The target is a YbjN domain-containing protein: MVENDDAAVFPSRVSSTNGARANIAAARRALAPVQQSLSEAGFYAYGMVDDQHRWTIAADDEAGRIDVRVGEDGFSIVLWASSPGLYAEEENEFRRRALERLARMTIPNIARGFLGPNQTATWDDVDHGIAVSVHYELPFTRSDDIGSFVRSKLPELEQLLGFVETQVTT

The starting design is a 75-residue minibinder: SLEEDIEYYVEEFERSGERVLRRIFRLREDGRDLVVKLRIFRLGKYVRVRVIVIDADTDELREYDVYYPRDRFRR

Predicted complex (target, then binder):
């Protein structure tokens, strides 16, 4: 049985709907030029409401996924990458599950010891692999630059994923 | 069709020897303009394809998995 649950891990839902609807309308206005900038940089960018009822621009690339939302002092940008099926070639299912369990236990230590405060790494039980993220903030005045900014940061995301894979598998 | 495109990319995946294959492409089907994301990897005795389909006109999103026996599309 495979369950696919890609939602980011967030705290409990906000219960007020009046503030949330007003926030969505304002966020849609602020993020429209961001969506355009991402599209011009070659991403497929689309709007969505996240599990905390916030308007988000999501964008996809073969290297990863980009989420942009309105933060307190600027745009909050998160880049995600994953390495699904990390131990898929291990034919012994008992040994594969043991390796995955070890990875799940090891990743928090890697994050604490080696990752910066804007970086995360987790084990993805649904995809049986590693998921990493990098967070950036960009001032609201740079909405037209977000696409090129994100494009310039994809190598850091790839390096992070590779580093975590190496630590887990070595 | 979407199914034919998925099978094409699964065949590419099995030829490549890579641990994972990711593809994003556009497809017009039944009068709808679709954006499709694939993530293909092995899981046990299967090749698992995570499919995300986005209607480009409405931004409506649909997600599902397709499973193929390993080596079904090999050479």
């Amino acid at each position: 049985m495979v369950e696919n649950d890609d939602a980011a891990v967030f705290p409990s839902r906000v219960s007020s709907t009046n503030g949330a609807r007003a926030n969505i309308a304002a966020a849609r206005r602020a993020l429209a030029p961001v969506q355009q900038s991402l599209s011009e940089a070659g991403f497929y960018a689309y709007g969505m409401v996240d599990d905390q009822h916030r308007w988000t621009i999501a964008a996809d690339d073969e290297a990863g996924r980009i989420d942009v939302r309105v933060g307190e002092d600027g745009f909050s940008i998160v880049l995600w990458a994953s390495s699904p099926g990390l131990y898929a070639e291990e034919e012994n299912e008992f040994r594969r599950r043991a390796l995955e369990r070890l990875a799940r236990m090891t990743i928090p230590n890697i994050a604490r010891g080696f990752l910066g405060p804007n970086q995360t790494a987790t084990w993805d039980d649904v995809d049986h692999g590693i998921a990493v993220s990098v967070h950036y903030e960009l001032p609201f005045t740079r909405s037209d630059d977000i696409g090129s900014f994100v494009r310039s940061k994809l190598p850091e995301l790839e390096q992070l994923l590779g580093f975590v894979e190496t630590q887990v598998t070595t | 069709s979407l199914e034919e495109d998925i099978e094409y990319y699964v065949e590419e995946f099995e030829r490549s020897g890579e641990r994972v294959l990711r593809r994003i492409f556009r497809l017009r089907e039944d009068g709808r303009d679709l954006v499709v994301k694939l993530r293909i990897f092995r899981l046990g005795k299967y090749v698992r394809v995570r499919v995300i389909v986005i209607d480009a006109d409405t931004d409506e999103l649909r997600e599902y998995d397709v499973y193929y026996p390993r080596d079904r599309f090999r050479r």

The binder lays its strands across a site of mixed character. Its Val35 and Ile54 cover an aromatic patch formed by target Tyr44 and Tyr46, while its Val20 and Phe41 rest on the loop around target Pro84. Much of the remaining site is acidic: binder Arg19, Lys37 and Arg39 pair with target Glu165, Asp60 and Asp127, respectively. All structures and effects on binding are computed rather than measured, and reflect how a prediction model judges the interface.

## Variant 1: R23K

R23K ranks level with the starting design and is not kept. On the binder's first strand, arginine and lysine alike only graze target Glu62. Binder Arg19 gains a hydrogen bond to the backbone of target Pro84, without evident benefit.

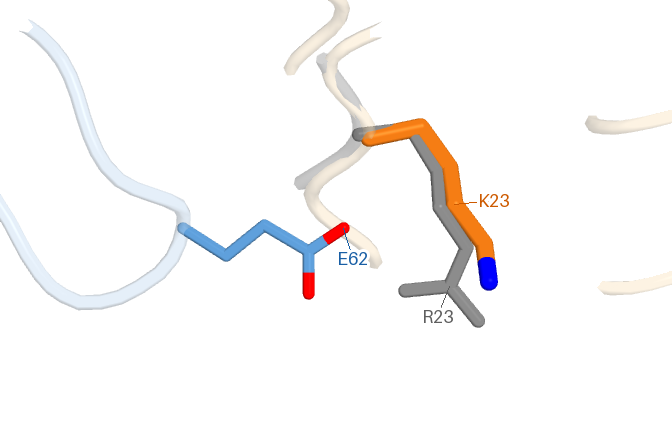
R23K beside target Glu62, with the old side chain gray, the new one orange and the target's residues blue. The close-ups each come from a single predicted structure, whose polar contacts are dashed; the description keeps to bonds found in a majority of the models.

## Variant 2: Y67L

Y67L leaves predicted binding about the same, so Tyr67 stays. Neither side chain makes lasting contact with the target from this fourth-strand position, which probably explains why the ring is dispensable.

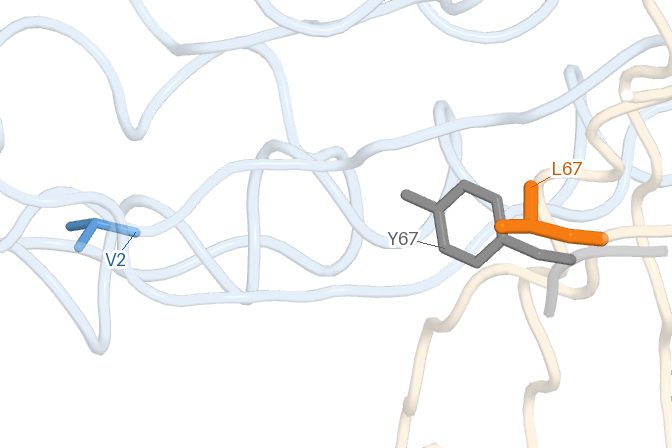
Y67L, with target Val2.

## Variant 3: L43Y

L43Y outperforms the starting design in silico and becomes the best design so far. Leucine, on the second strand, lies against target His128 alone. Tyrosine also reaches the target's helical Arg96 and Glu100, and hydrogen-bonds to Glu100 and His128. A longer side chain with a polar tip appears to suit this polar surface.

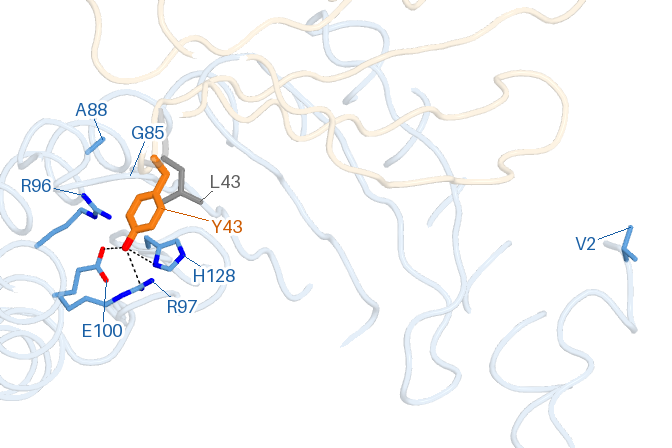
L43Y among target residues including Arg96, Glu100 and His128.

## Variant 4: R26I

R26I is predicted to diminish binding and is discarded. Arg26, on the binder's first strand, only brushes target Tyr44, yet the variant cannot be placed reliably on the target. So slight a contact does not explain the loss.

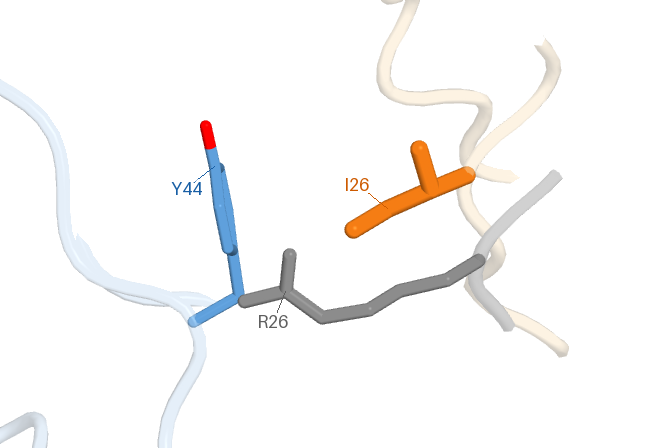
R26I near target Tyr44.

## Variant 5: R23Y/Y43F

R23Y/Y43F ranks far lower than the best design so far, and no dependable complex emerges. Phe43 lacks the hydroxyl that lets binder Tyr43 bond to target Glu100 and His128, while Tyr23 removes a positive charge near target Glu62. Either mutation could contribute. The original Leu43 also lacks a hydroxyl, so those bonds may not be the whole explanation.

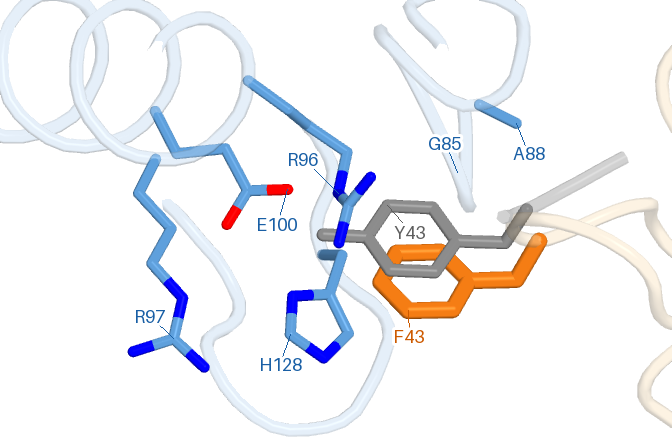
Y43F, with target residues including Arg96, Glu100 and His128.

## Variant 6: R26Y

The predicted effect of R26Y is negative. Arginine's glancing contact with target Tyr44 again gives way to an uncertain binding mode. Since both a branched and an aromatic replacement underperform, binder Arg26 may matter through its charge or its effect on the fold, and it is retained.

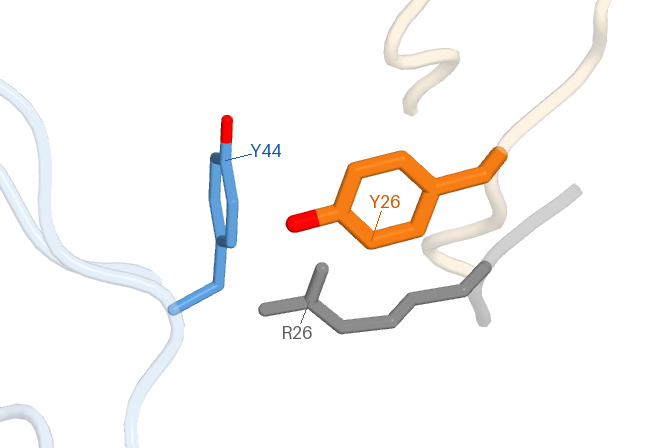
R26Y near target Tyr44.

## Variant 7: R19D/F41R

R19D/F41R underperforms severely in silico, with no trustworthy placement. In the best design so far, the binder's loop residue Arg19 pairs with target Glu165, touches Leu86 and hydrogen-bonds to Ser83 and the backbone of Pro84 and Gly85. Binder Phe41, on the second strand, covers target Pro84, Gly85 and Asp127. Aspartate could repel Glu165, and arginine could spoil the ring's packing, but this variant cannot separate the effects.

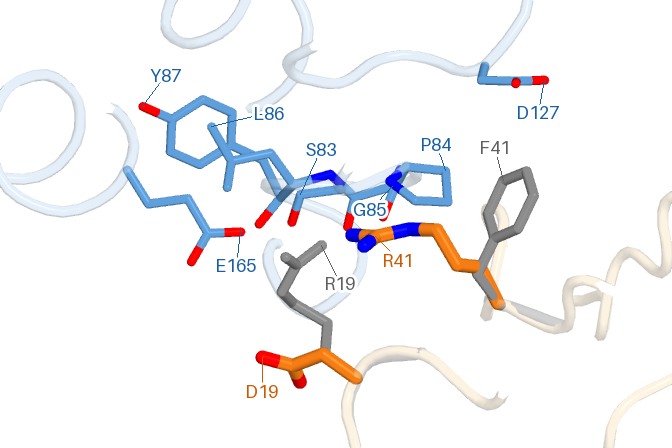
R19D/F41R laid onto the earlier design's pose, with target residues including Ser83, Pro84, Asp127 and Glu165.

## Variant 8: I24L

I24L is predicted to boost binding and is carried forward with L43Y. Isoleucine at this first-strand position contacts target Asp60 and Glu62. Leucine sits against Asp60 and Asp61, and its own backbone hydrogen-bonds to Glu62. Moving the side-chain branch outward may let the strand settle more closely against this acidic stretch.

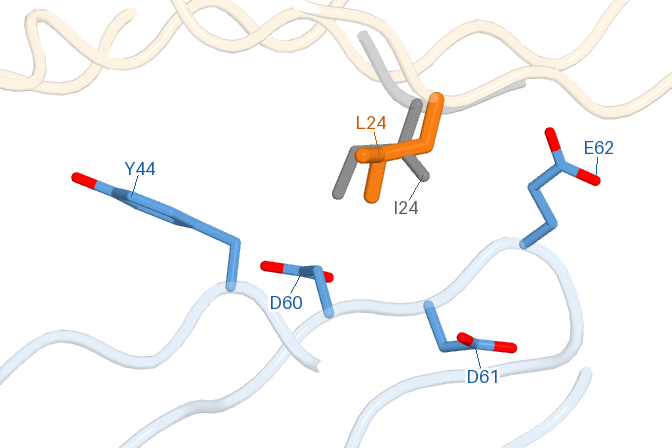
I24L, with target Tyr44, Asp60, Asp61 and Glu62.

## Variant 9: V20E/R42M

V20E/R42M ranks lower and is dropped. Binder loop residue 20 still rests on target Pro84, and second-strand residue 42 remains peripheral. However, binder Arg19 loses its bonds to the backbone of target Pro84 and Gly85, and binder Leu24 leaves target Asp60. New hydrogen bonds from binder Arg22 and Tyr43 evidently do not compensate. Both mutations make the binder less positive, a plausible handicap at an acidic site.

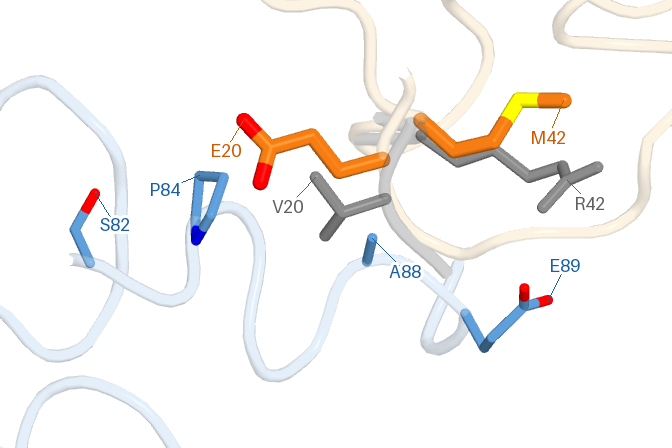
V20E/R42M, with target Ser82, Pro84, Ala88 and Glu89.

## Variant 10: R48V/A56I

R48V/A56I has a negative predicted effect and is set aside. On the binder's third strand, Val48 gives up arginine's salt bridge to target Asp127 and hydrogen bond to the Val126 backbone, although binder Arg50 takes over the latter. In a binder loop, Ile56 meets target Tyr44 more fully than alanine does, while binder Leu24 slips off target Asp60. The lost polar contacts are a possible cause, but neither mutation is tested alone.

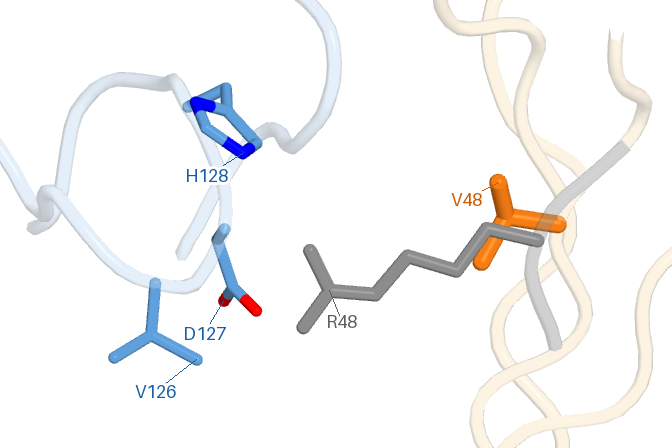
R48V beside target Val126, Asp127 and His128.

## Variant 11: F41Y/L61V

F41Y/L61V ranks higher, and both mutations join the best design so far. Binder Tyr41 keeps a ring on target Pro84 and Gly85 and adds hydrogen bonds to the side chain and backbone of Asp127. On the fourth strand, Val61 nestles against target Tyr46, which leucine scarcely meets. Elsewhere, binder Leu24 gains packing against target Glu62, and binder Arg39 loses a bond to target Ser82. The benefit could come from either mutation or both.

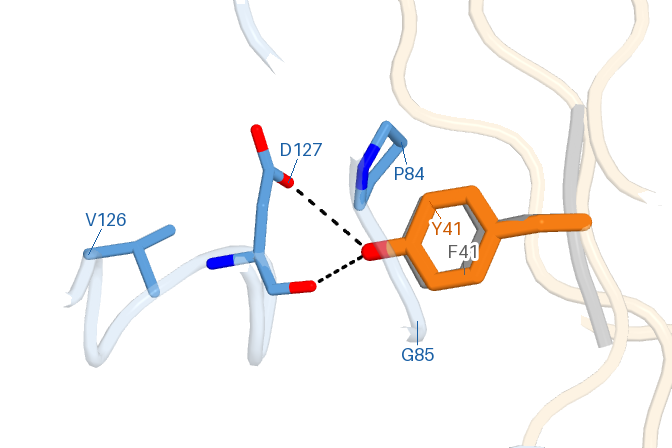
F41Y, with target Pro84, Gly85, Val126 and Asp127.

## Variant 12: R32K

The predicted effect of R32K is neutral, and it is not adopted. The mutation preserves the charge at a second-strand position where neither residue steadily engages the target.

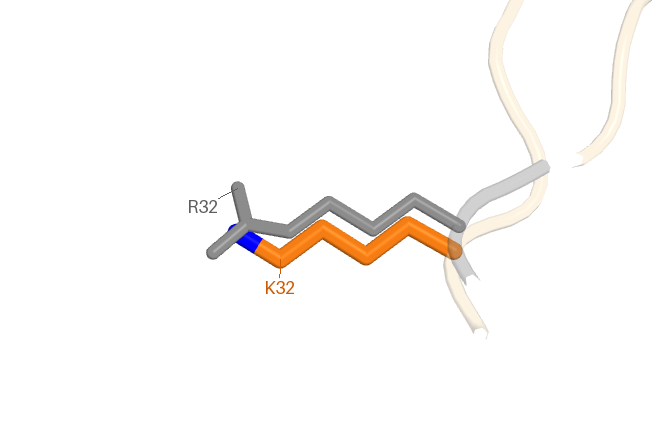
R32K, with no target residue close enough to draw.

## Variant 13: Y41R

Y41R is predicted to diminish binding sharply, so Tyr41 stays. The binder loses the ring that covers target Pro84 and Gly85 and the hydroxyl that bonds to Asp127, and its placement becomes uncertain. Opposite charge to Asp127 is apparently no substitute for aromatic packing. Arg41 may therefore also account for much of the loss in variant 7.

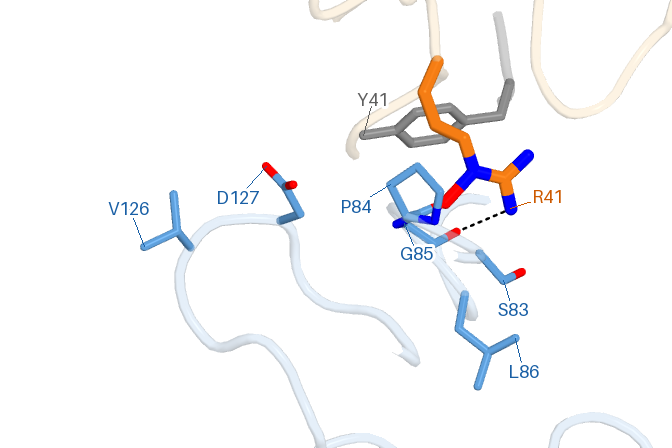
Y41R among target residues including Pro84, Gly85 and Asp127.

## Variant 14: L27I

L27I performs on a par with the best design so far in silico and is not retained. Neither isomer holds a contact with the target from this first-strand position, so branching seems to matter less here than at position 24.

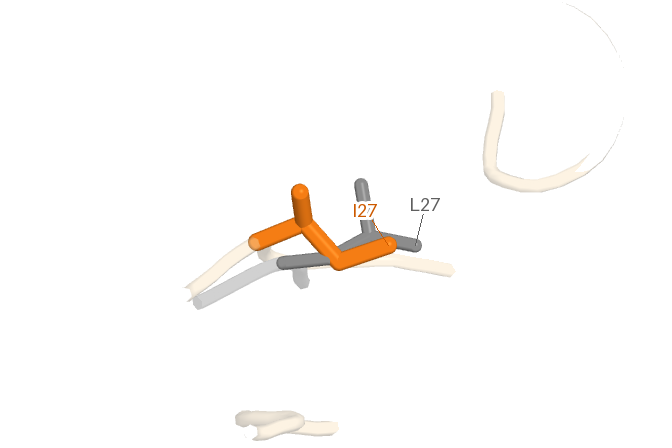
L27I, with no target residue near enough to show.

## Variant 15: R48K/I52L

R48K/I52L outperforms the best design so far in silico and replaces it. Binder Lys48 keeps the bond to the target's Val126 backbone and trades the Asp127 salt bridge for a hydrogen bond to His128. Leu52, also on the third strand, just reaches target Tyr46 and Asp60, whereas isoleucine has no stable contact. Binder Arg50 shifts from pairing with target Asp127 to lying against Val126. Fit may outweigh salt bridges here, though the mutations' separate shares are unknown.

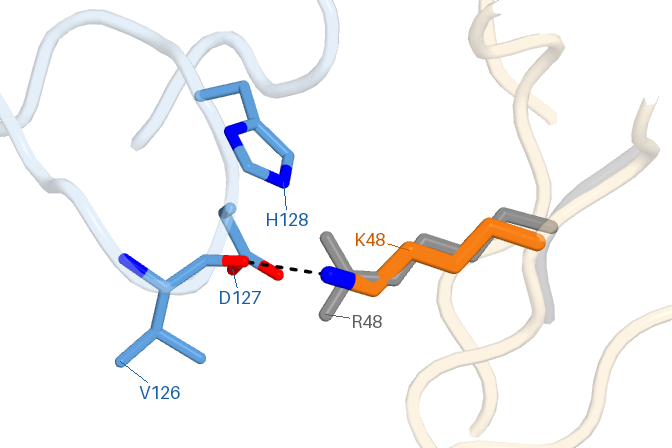
R48K beside target Val126, Asp127 and His128.

## Variant 16: L52R/D59N

With L52R/D59N the ranking hardly changes, and neither mutation is kept. Binder Arg52 turns a marginal contact with target Asp60 into a salt bridge, but approaches the like charge of target Arg65. Fourth-strand Asn59 leans on target Tyr46 and bonds to the Gly47 backbone, both of which aspartate only skims. Charge repulsion and the loss of binder Leu24's packing on target Asp60 may cancel these gains.

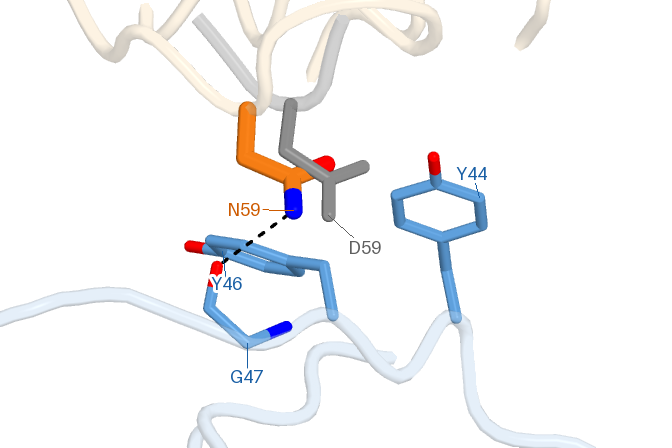
D59N, with target Tyr44, Tyr46 and Gly47.

## Variant 17: R42A/R50H

R42A/R50H makes no appreciable difference to predicted binding and is not carried forward. Binder Ala42, like arginine, only brushes target Ala88, while His50 loses arginine's contact with target Val126. Binder Lys48 switches from target His128 to Asp127, and binder Arg19 and Arg39 gain packing on target Leu86 and Pro84, respectively. Neither replaced arginine seems essential, perhaps because neighbors adjust.

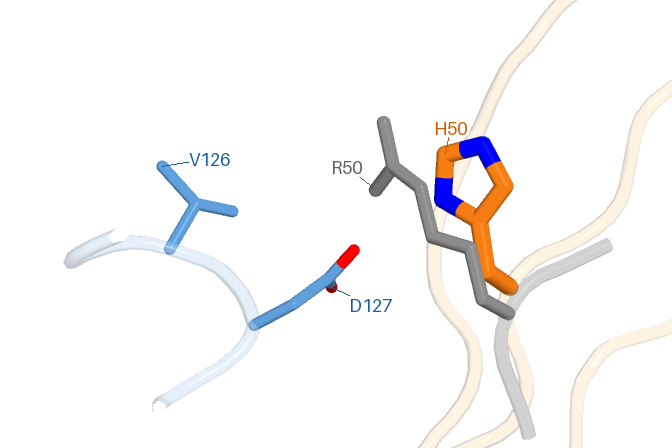
R50H near target Val126 and Asp127.

## Variant 18: L24P

L24P ranks far lower and is rejected. Leucine lies along target Asp60, Asp61 and Glu62, whereas the proline variant finds no convincing position on the target. Proline lacks a backbone amide hydrogen and fits strands poorly, so it probably distorts the binder as well as removing leucine's packing.

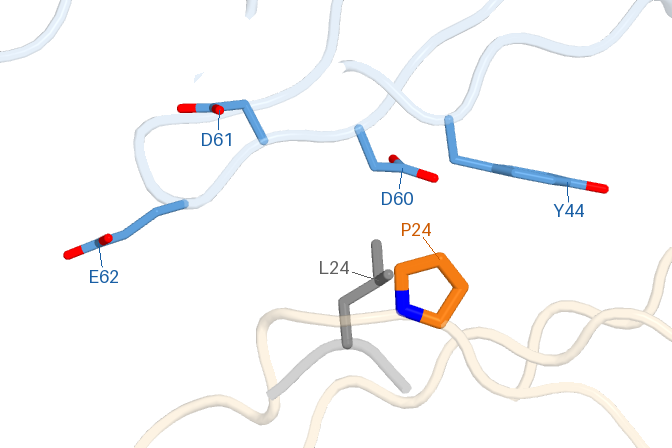
L24P, with target Tyr44, Asp60, Asp61 and Glu62.

## What the target wants from a binder

The best design overall is variant 15, which carries I24L/F41Y/L43Y/R48K/I52L/L61V. It ranks far higher than the starting design, and its interface is predicted with confidence.

Its sequence is: SLEEDIEYYVEEFERSGERVLRRLFRLREDGRDLVVKLRIYRYGKYVKVRVLVIDADTDEVREYDVYYPRDRFRR

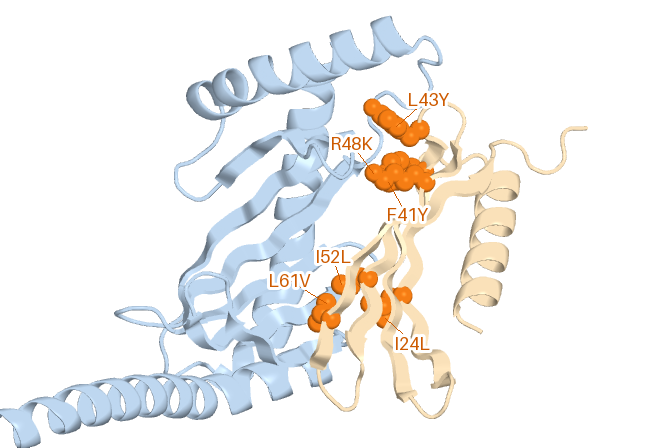
The whole final complex, with the target pale blue, the binder pale orange and side chains that differ from the start as orange spheres.

The predictions favor aromatic side chains with polar tips on the binder's second strand. Tyr41 covers target Pro84 and Gly85 while bonding to Asp127, and Tyr43 reaches target Arg96, Glu100 and His128. They also favor leucine at binder position 24, against target Asp60 to Glu62. Aliphatic Val35, Ile54 and Val61 cover the target's Tyr44 and Tyr46 patch. Of the retained mutations, only L43Y and I24L show a predicted benefit on their own; the others arrive in pairs.

Around this packing, the favored design places basic side chains that also donate hydrogen bonds: Arg19 at target Glu165 and the Pro84 loop, Lys37 at target Asp60, and Lys48 at target Val126 and His128. Binder Arg39 pairs with target Asp127.

The predictions argue against arginine at binder position 41, proline at 24, and isoleucine or tyrosine in place of Arg26. Acidic residues at 19 or 20, valine at 48 and the R23Y/Y43F combination are also suspect, though the evidence comes from paired mutations. Conservative mutations away from the interface offer little, and a new salt bridge may bring no predicted gain when a like charge sits beside it.